# Shaping an antibody against the H15 domain of histone H1

One helical asparagine in the H15 domain of *Dictyostelium discoideum* histone H1 formed hydrogen bonds with both chains of the starting antibody Fv. All structures and binding effects described here were predicted by computation, and none was measured in a laboratory.

Target sequence: NHPTYQVMISTAIAHYKDRTGSSQPAIIKYIEANYNVAPDTFKTQLKLALKRLVAKGTLTMVKASYKLSE

Starting antibody: VH: EVQLVQSGAEVKKPGESLKISCKGSGYTSSYYPIGWVRQMPGKGLEWMGYIIPKFGYSRYSEKFKVQVTISADKSISTAYLQWSSLKASDTAMYYCARPALGASGIHTYAVWGQGTLVTVSS VL: DIVMTQTPLSLSVTPGQPASISCRSSQSLQNKYGTNRLHWYLQKPGQSPQLLIYEASNRASGVPDRFSGSGSGTDFTLKISRVEAEDVGVYYCMQGLQVPPTFGQGTKVEIK

Predicted structure:
């Protein structure tokens, strides 16, 4: 029982407030620490959500890290 | 400095509606959750729910789910707590709270509003 | 819901003496990374709660080092090594592991 992936990912990135963005492992760690996610499917669904959100322009990918788009 | 500024104290009668506010000042982000906590006179702290203003995503304690509405205006980073019909048992201090920047966890409440006292009596 | 139980509920302390407050949870507060999602707050008379200790043992910014937290899993302790007059108020533990986050009943600390 958790919010959408967009909500969880965006909150994680905002929480870290890293100048260089947040890596996928950092986002995973934050989400697993704060939300009840299904362990068997979560990482796969997260990877797909990151791809979709970059494609939509909701996130900007810089090297291996993700930032909230402005 | 980050601060949460709440609307002023309210004196109401049973059956009246009420909407109180909690606004971030200084640096703030609509991505951060804002939680609401009730403290009845002489009692402890009770978590009511939270909202993430950017998305309008909210979660409620089951105790409060049908008693109040939590909403937000993301454009001004303001959260609201609303009753459609107040009862005398709603008399309490109401706090908003949120995590500080860089703090771990969405419930590590490092920043608190000053509180809004709501008094409901005939 | 995770039930948080504090003992004692009231504590009367001579200035300069130590104080200890216990918090027990109905289930483990450790997440999968071993982090204890247990926080301590102080509510001084007439004031909003303020964060003292987060994640069992980390002092929040500006909190004096006479405050320390310890414990893991289901049993946690807040210690004040030398109680001062400004330390009076009600202390709450809170779990932030699951929704809804829940508070202990509070421990009122007074000066004799």
């Amino acid at each position: 029982n958790h919010p959408t992936y967009q909500v969880m990912i965006s909150t994680a990135i905002a929480h870290y407030k890293d100048r260089t963005g947040s890596s996928q492992p950092a986002i995973i760690k934050y989400i697993e620490a704060n939300y009840n996610v299904a362990p068997d499917t979560f990482k796969t669904q997260l990877k797909l959500a990151l791809k979709r959100l970059v494609a939509k322009g909701t996130l900007t990918m810089v090297k291996a890290s993700y930032k909230l788009s402005e | 400095e980050v601060q949460l500024v709440q609307s002023g104290a309210e004196v109401k009668k049973p059956g009246e509606s009420l909407k109180i506010s909690c606004k971030g000042s200084g640096y703030t982000s609509s991505y951060y959750p804002i939680g609401w906590v009730r403290q009845m006179p002489g009692k402890g702290l009770e978590w009511m729910g939270y909202i993430i203003p950017k998305f309008g995503y909210s979660r409620y304690s089951e105790k409060f789910k049908v008693q109040v509405t939590i909403s937000a205006d993301k454009s001004i980073s303001t959260a609201y707590l609303q009753w459609s019909s107040l009862k005398a048992s709603d008399t309490a201090m109401y706090y908003c709270a949120r995590p500080a920047l860089g703090a771990s966890g969405i419930h590590t409440y490092a920043v608190w509003g000053q509180g809004t006292l709501v008094t409901v009596s005939s | 819901d995770i039930v948080m139980t504090q003992t004692p509920l009231s504590l009367s302390v001579t200035p300069g003496q130590p104080a200890s407050i216990s918090c027990r949870s109905s289930q483990s507060l450790q997440n999968k990374y071993g982090t204890n999602r247990l926080h301590w707050y102080l509510q001084k008379p007439g004031q909003s709660p303020q964060l003292l200790i987060y994640e069992a043992s980390n002092r929040a910014s500006g909190v004096p080092d006479r405050f320390s937290g310890s414990g893991s899993g289901t049993d946690f302790t807040l210690k004040i090594s030398r109680v001062e007059a400004e330390d009076v108020g009600v202390y709450y533990c809170m779990q932030g592991l699951q929704v809804p986050p829940t508070f202990g009943q509070g421990t009122k600390v007074e000066i004799k």

Numbering runs sequentially along each chain rather than following an antibody scheme.

## CDR-H1, CDR-L1 and the middle of CDR-H3

The first mutant combined heavy-chain Y32S + light-chain R37Y + light-chain V99T. Heavy-chain Tyr32 in CDR-H1 had rested on target Ala14 and hydrogen-bonded to its backbone. Light-chain Arg37 in CDR-L1 had bonded to target Asn34, while light-chain Val99 in CDR-L3 had no lasting contact. Predicted stability was essentially unchanged, so the start remained the running best. The serine and threonine made no steady contact, and the new tyrosine met target Ala33. Added packing between heavy-chain Leu101 and target Lys17 may have offset the lost bonds.

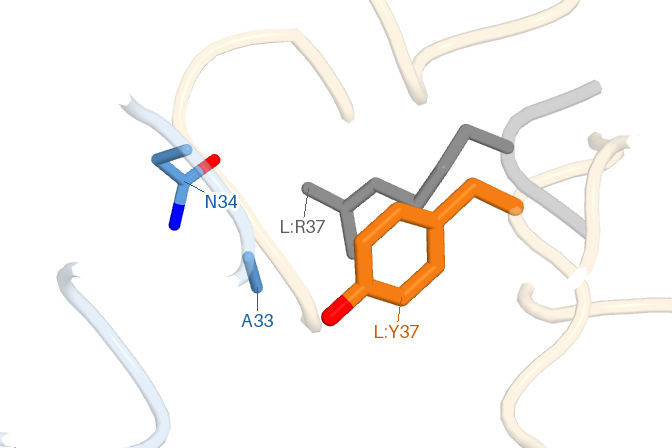
Light-chain R37Y is shown beside target Ala33 and Asn34, with the old side chain gray, the new one orange and target residues blue. Each close-up shows one of several predicted models, with close polar atoms joined by dashes; only those that persist from model to model count as bonds in the text.

Heavy-chain S104I replaced a CDR-H3 serine that grazed target His15. The calculation had no real preference, and the substitution was set aside. Isoleucine lay against target Lys29, Tyr30 and Ala33, and its backbone bonded to Asn34. The contacts do not explain why this brought no gain.

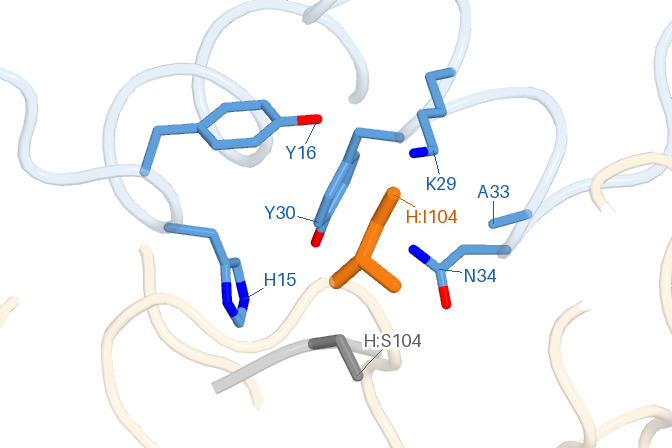
Heavy-chain S104I appears with target His15, Lys29, Tyr30, Ala33 and Asn34.

Light-chain R37Y was then tried alone, again replacing the arginine bonded to target Asn34. It was predicted to be neutral and was not kept. Tyrosine only brushed target Ala33, suggesting that the arginine's hydrogen bond was dispensable.

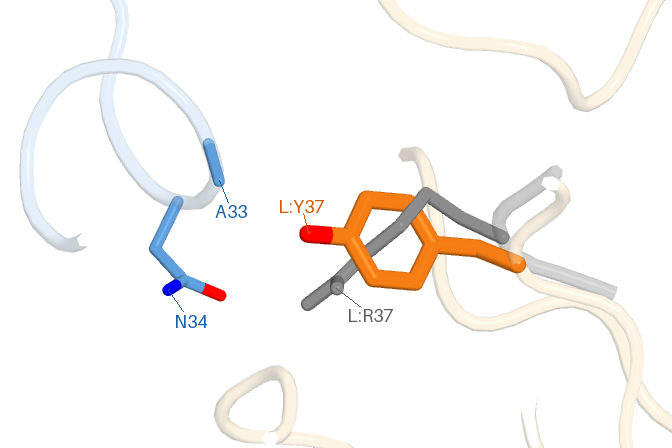
Light-chain R37Y is drawn with target Ala33 and Asn34.

Heavy-chain Y32R exchanged the tyrosine that packed against and bonded to target Ala14. This mutant was predicted to stabilize the complex and became the running best. Arginine kept the packing without the bond, while the heavy-chain Tyr31 backbone bonded to target Thr11 and heavy-chain Leu101 reached target Lys17. The benefit may have come from how the surrounding loops settled.

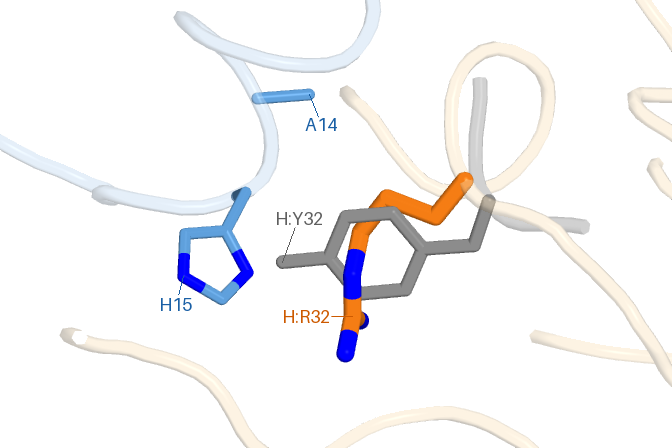
Heavy-chain Y32R is shown near target Ala14 and His15.

## CDR-H3 and the neighboring loops

Heavy-chain L101S shortened a CDR-H3 residue lying against target His15 and Lys17. The calculation disfavored it, and leucine stayed. Serine retained only the Lys17 packing, heavy-chain Gly102 lost its backbone bonds to target His15, and heavy-chain Arg32 came near target Lys17. Lost packing and repulsion between positive charges were plausible costs.

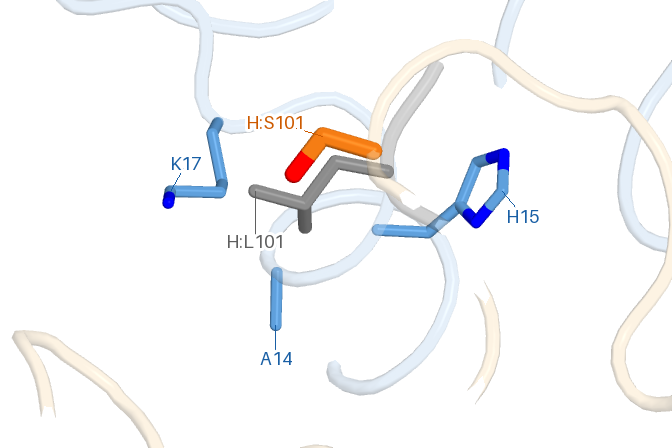
Heavy-chain L101S appears with target Ala14, His15 and Lys17.

Heavy-chain G105S added a side chain where glycine had skimmed target Asn34. Predicted stability hardly moved, leaving the running best in place. Serine touched target His15 and Asn34 only lightly. A backbone bond to that histidine passed from heavy-chain Gly102 to Ala103, apparently an even trade.

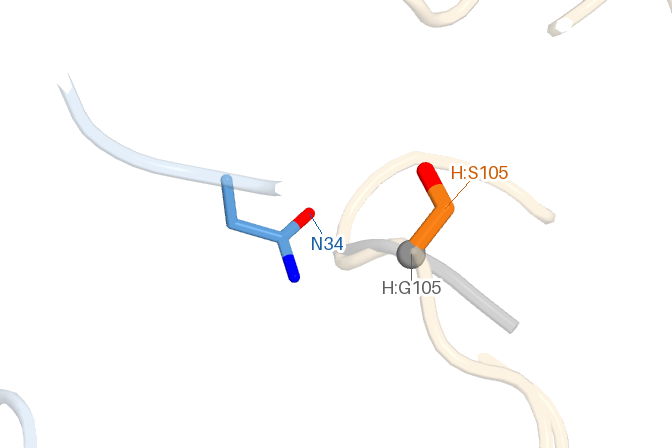
Heavy-chain G105S is drawn beside target Asn34.

Heavy-chain F55H + I106H altered two hydrophobic residues. The CDR-H2 phenylalanine had covered target Gln6, Val7 and Ser10, while the CDR-H3 isoleucine had packed against target Tyr30 and Asn34, with a backbone bond to the latter. The pair was slightly disfavored by the calculation and dropped. Heavy-chain His55 touched target Val7 and bonded to Ser10. Heavy-chain His106 kept hold of target Asn34 and left Tyr30 for Tyr35, adding a hydrogen bond. The new polar contacts perhaps fell just short of repaying the lost hydrophobic packing.

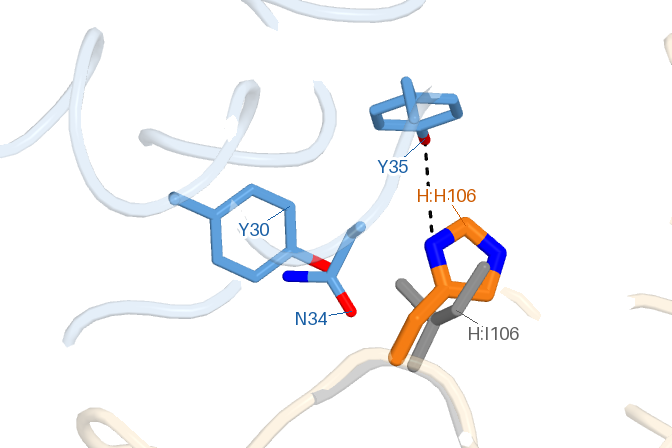
Heavy-chain I106H is shown with target Tyr30, Asn34 and Tyr35.

Next came heavy-chain Y31L + R32F + G102L. The tyrosine had contacted target Ser10, Thr11, Ala14 and Leu68, the arginine had rested on Ala14, and the glycine had bonded backbone to backbone with His15. The mutant was predicted to destabilize the complex greatly and was discarded. It could not be placed reliably on the target, so no contacts explain the result. Losing an aromatic ring or crowding the glycine position could have contributed.

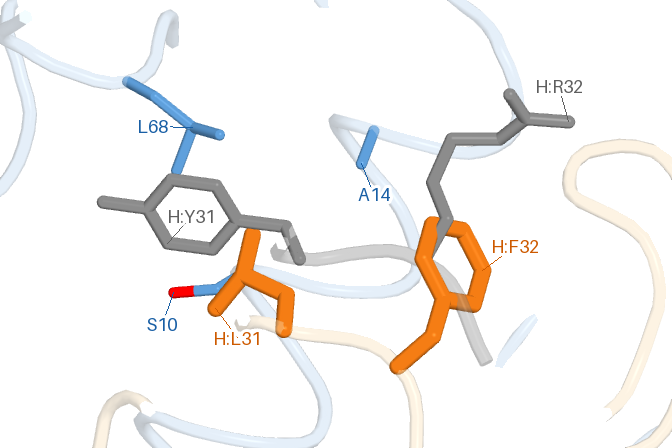
Heavy-chain Y31L + R32F appears with target Ser10, Ala14 and Leu68.

Heavy-chain R32Y + heavy-chain I106L + light-chain R37Y changed residues that had, respectively, touched target Ala14, packed against Tyr30 and Asn34, and grazed Ala33 and Asn34. The calculation disfavored the combination, and none of it was kept. The restored tyrosine bonded to target Ala14 again, leucine traded target Tyr30 for Tyr35, and the light-chain tyrosine met target Ala33. Undoing the earlier Y32R gain probably contributed, although the leucine's effect was not isolated.

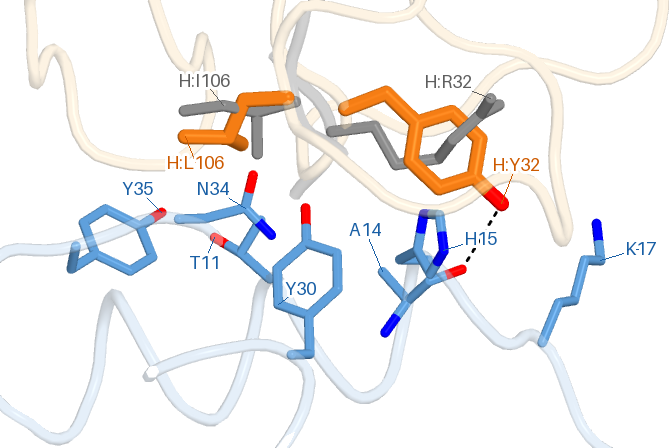
Heavy-chain I106L + R32Y is drawn with target residues including Ala14, Tyr30, Asn34 and Tyr35.

## CDR-H3 between target His15 and Asn34

Heavy-chain G105S + I106M replaced the glycine skimming target Asn34 and the isoleucine against Tyr30 and Asn34. Favored by the calculation, both entered the running best. Methionine packed against target Asn34 and Tyr35 and kept the backbone bond, while the new serine made only light contact. The heavy-chain Ser104 backbone also gained a bond to target Asn34. Since G105S alone had been neutral, the gain likely required methionine, whose flexible side chain may have eased the loop into place.

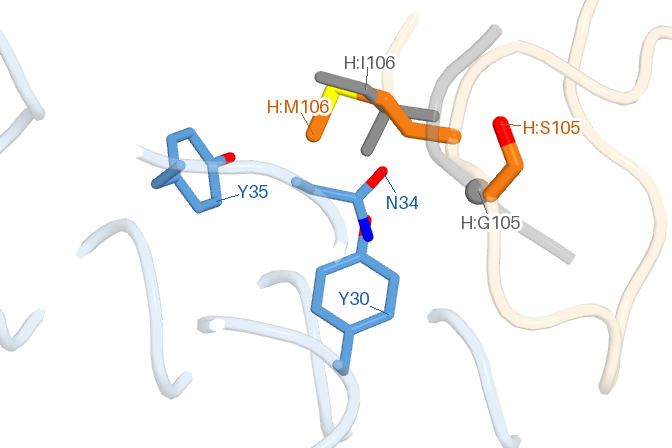
Heavy-chain G105S + I106M is shown near target Tyr30, Asn34 and Tyr35.

In heavy-chain L101S + heavy-chain S104I + light-chain G96S, the outgoing leucine had touched target Lys17, the serine's backbone had bonded to target Asn34, and the CDR-L3 glycine had no persistent contact. The trio was predicted to stabilize the complex and was carried forward. Isoleucine kept the bond and spread over target Lys29, Tyr30 and Ala33. Heavy-chain Ser101 grazed target His15, and light-chain Ser96 found no steady partner. Separately, L101S had been disfavored and S104I neutral, so the gain may have depended on their pairing, the altered loop around them or the light-chain substitution.

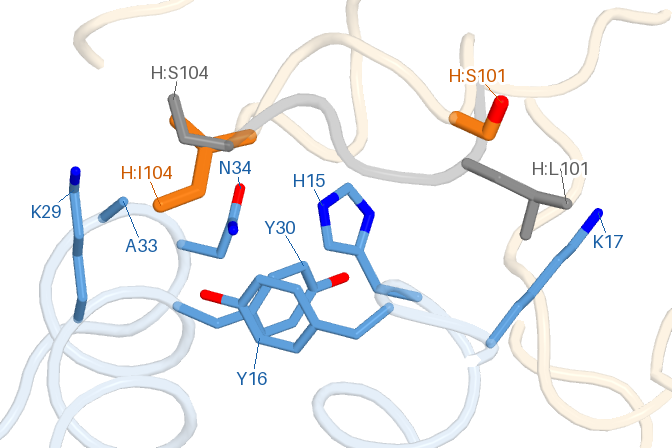
Heavy-chain L101S + S104I appears with target His15, Lys17, Lys29, Tyr30, Ala33 and Asn34.

Heavy-chain A100N + A103G + I104S replaced an alanine brushing target His15, another whose backbone bonded to it, and the isoleucine covering target Lys29, Tyr30 and Ala33. The calculation was indifferent, so the running best stood. Asparagine and glycine preserved the alanines' contacts, whereas serine kept only the backbone bond to target Asn34. New hydrogen bonds elsewhere, and the separation of heavy-chain Arg32 from target Lys17, may have balanced the lost packing.

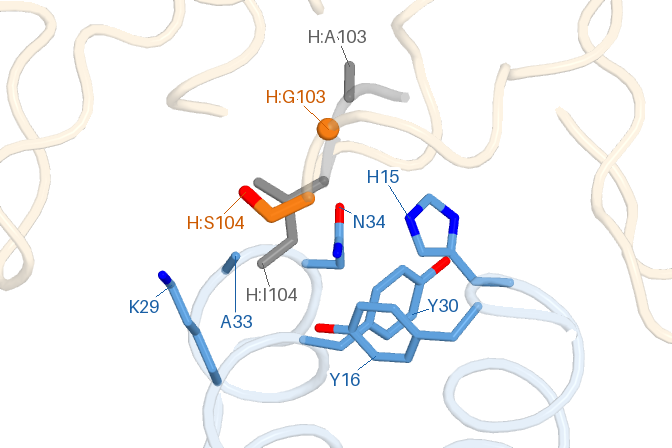
Heavy-chain A103G + I104S is drawn with target His15, Lys29, Tyr30, Ala33 and Asn34.

Heavy-chain M106T put a short, polar residue where methionine had lain against target Asn34 and Tyr35. A large destabilization was predicted, and methionine was retained. Threonine packed against target Tyr30 and Asn34 and added a bond to the latter. However, heavy-chain Ile104 lost its packing with target Tyr30 and Ala33 and its backbone bond to Asn34. One substitution seems to have disturbed the seating of the wider loop.

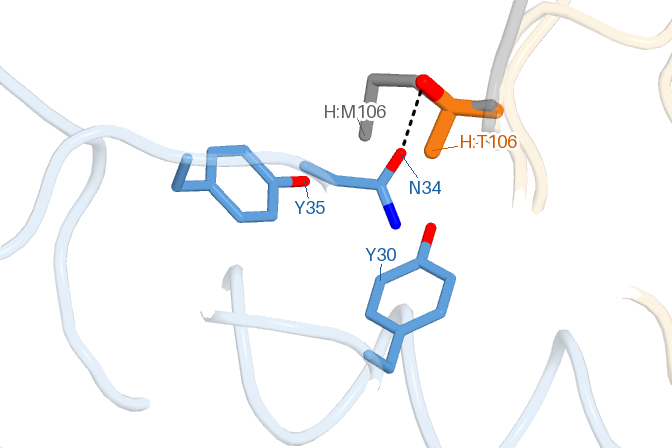
Heavy-chain M106T is shown beside target Tyr30, Asn34 and Tyr35.

## The flanks in CDR-H1, CDR-H2 and CDR-L1

Heavy-chain T28S + heavy-chain I52V + light-chain R37Q trimmed three side chains. The threonine had grazed target Ala14 and Lys17, the isoleucine had packed against target Thr11, and the arginine had rested on target Ala33 and bonded to its backbone. The calculation favored this mutant, making it the running best. Serine and glutamine had no steady contacts, and valine only brushed target Thr11, which heavy-chain Pro33 now packed against. Smaller side chains may have let neighbors settle, but the contacts offer little explanation.

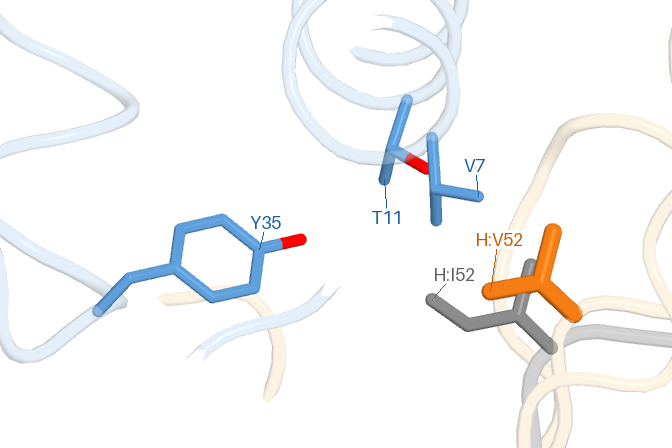
Heavy-chain I52V appears with target Val7, Thr11 and Tyr35.

## The whole interface

That mutant was the overall best, strongly favored over the start by the calculation, with a confidently predicted interface. It carried heavy-chain T28S + Y32R + I52V + L101S + S104I + G105S + I106M and light-chain R37Q + G96S.

Final antibody: VH: EVQLVQSGAEVKKPGESLKISCKGSGYSSSYRPIGWVRQMPGKGLEWMGYIVPKFGYSRYSEKFKVQVTISADKSISTAYLQWSSLKASDTAMYYCARPASGAISMHTYAVWGQGTLVTVSS VL: DIVMTQTPLSLSVTPGQPASISCRSSQSLQNKYGTNQLHWYLQKPGQSPQLLIYEASNRASGVPDRFSGSGSGTDFTLKISRVEAEDVGVYYCMQSLQVPPTFGQGTKVEIK

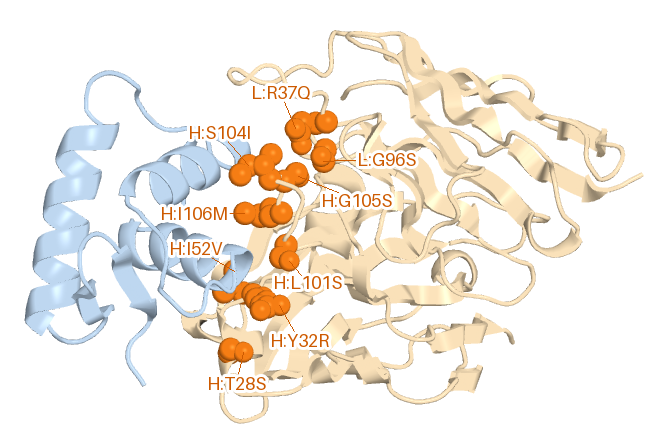
The final complex is shown with the target pale blue, the antibody pale orange and side chains that differ from the start as orange spheres.

The predictions favored a CDR-H3 that gripped through its backbone, with heavy-chain positions 101 and 103 bonded to target His15, and 104 and 106 to target Asn34. They preferred long, flexible methionine at heavy-chain 106 and arginine over tyrosine at heavy-chain 32. Heavy-chain 104 accepted isoleucine or serine, and light-chain 37 needed no steady contact.

Around this core, the favored design kept aromatic heavy-chain Tyr31, Phe55 and Tyr57 over the patch formed by target Pro3, Gln6, Val7, Ser10 and Leu68. Light-chain Lys32 and Tyr33 offered target Glu32 a salt bridge and a hydrogen bond, although neither was varied.

The predictions argued most strongly against threonine at heavy-chain 106 and against heavy-chain Y31L + R32F + G102L, and mildly against paired histidines at heavy-chain 55 and 106. Serine at heavy-chain 101 was favored only in combination, so its value had to be judged together with the rest of the design.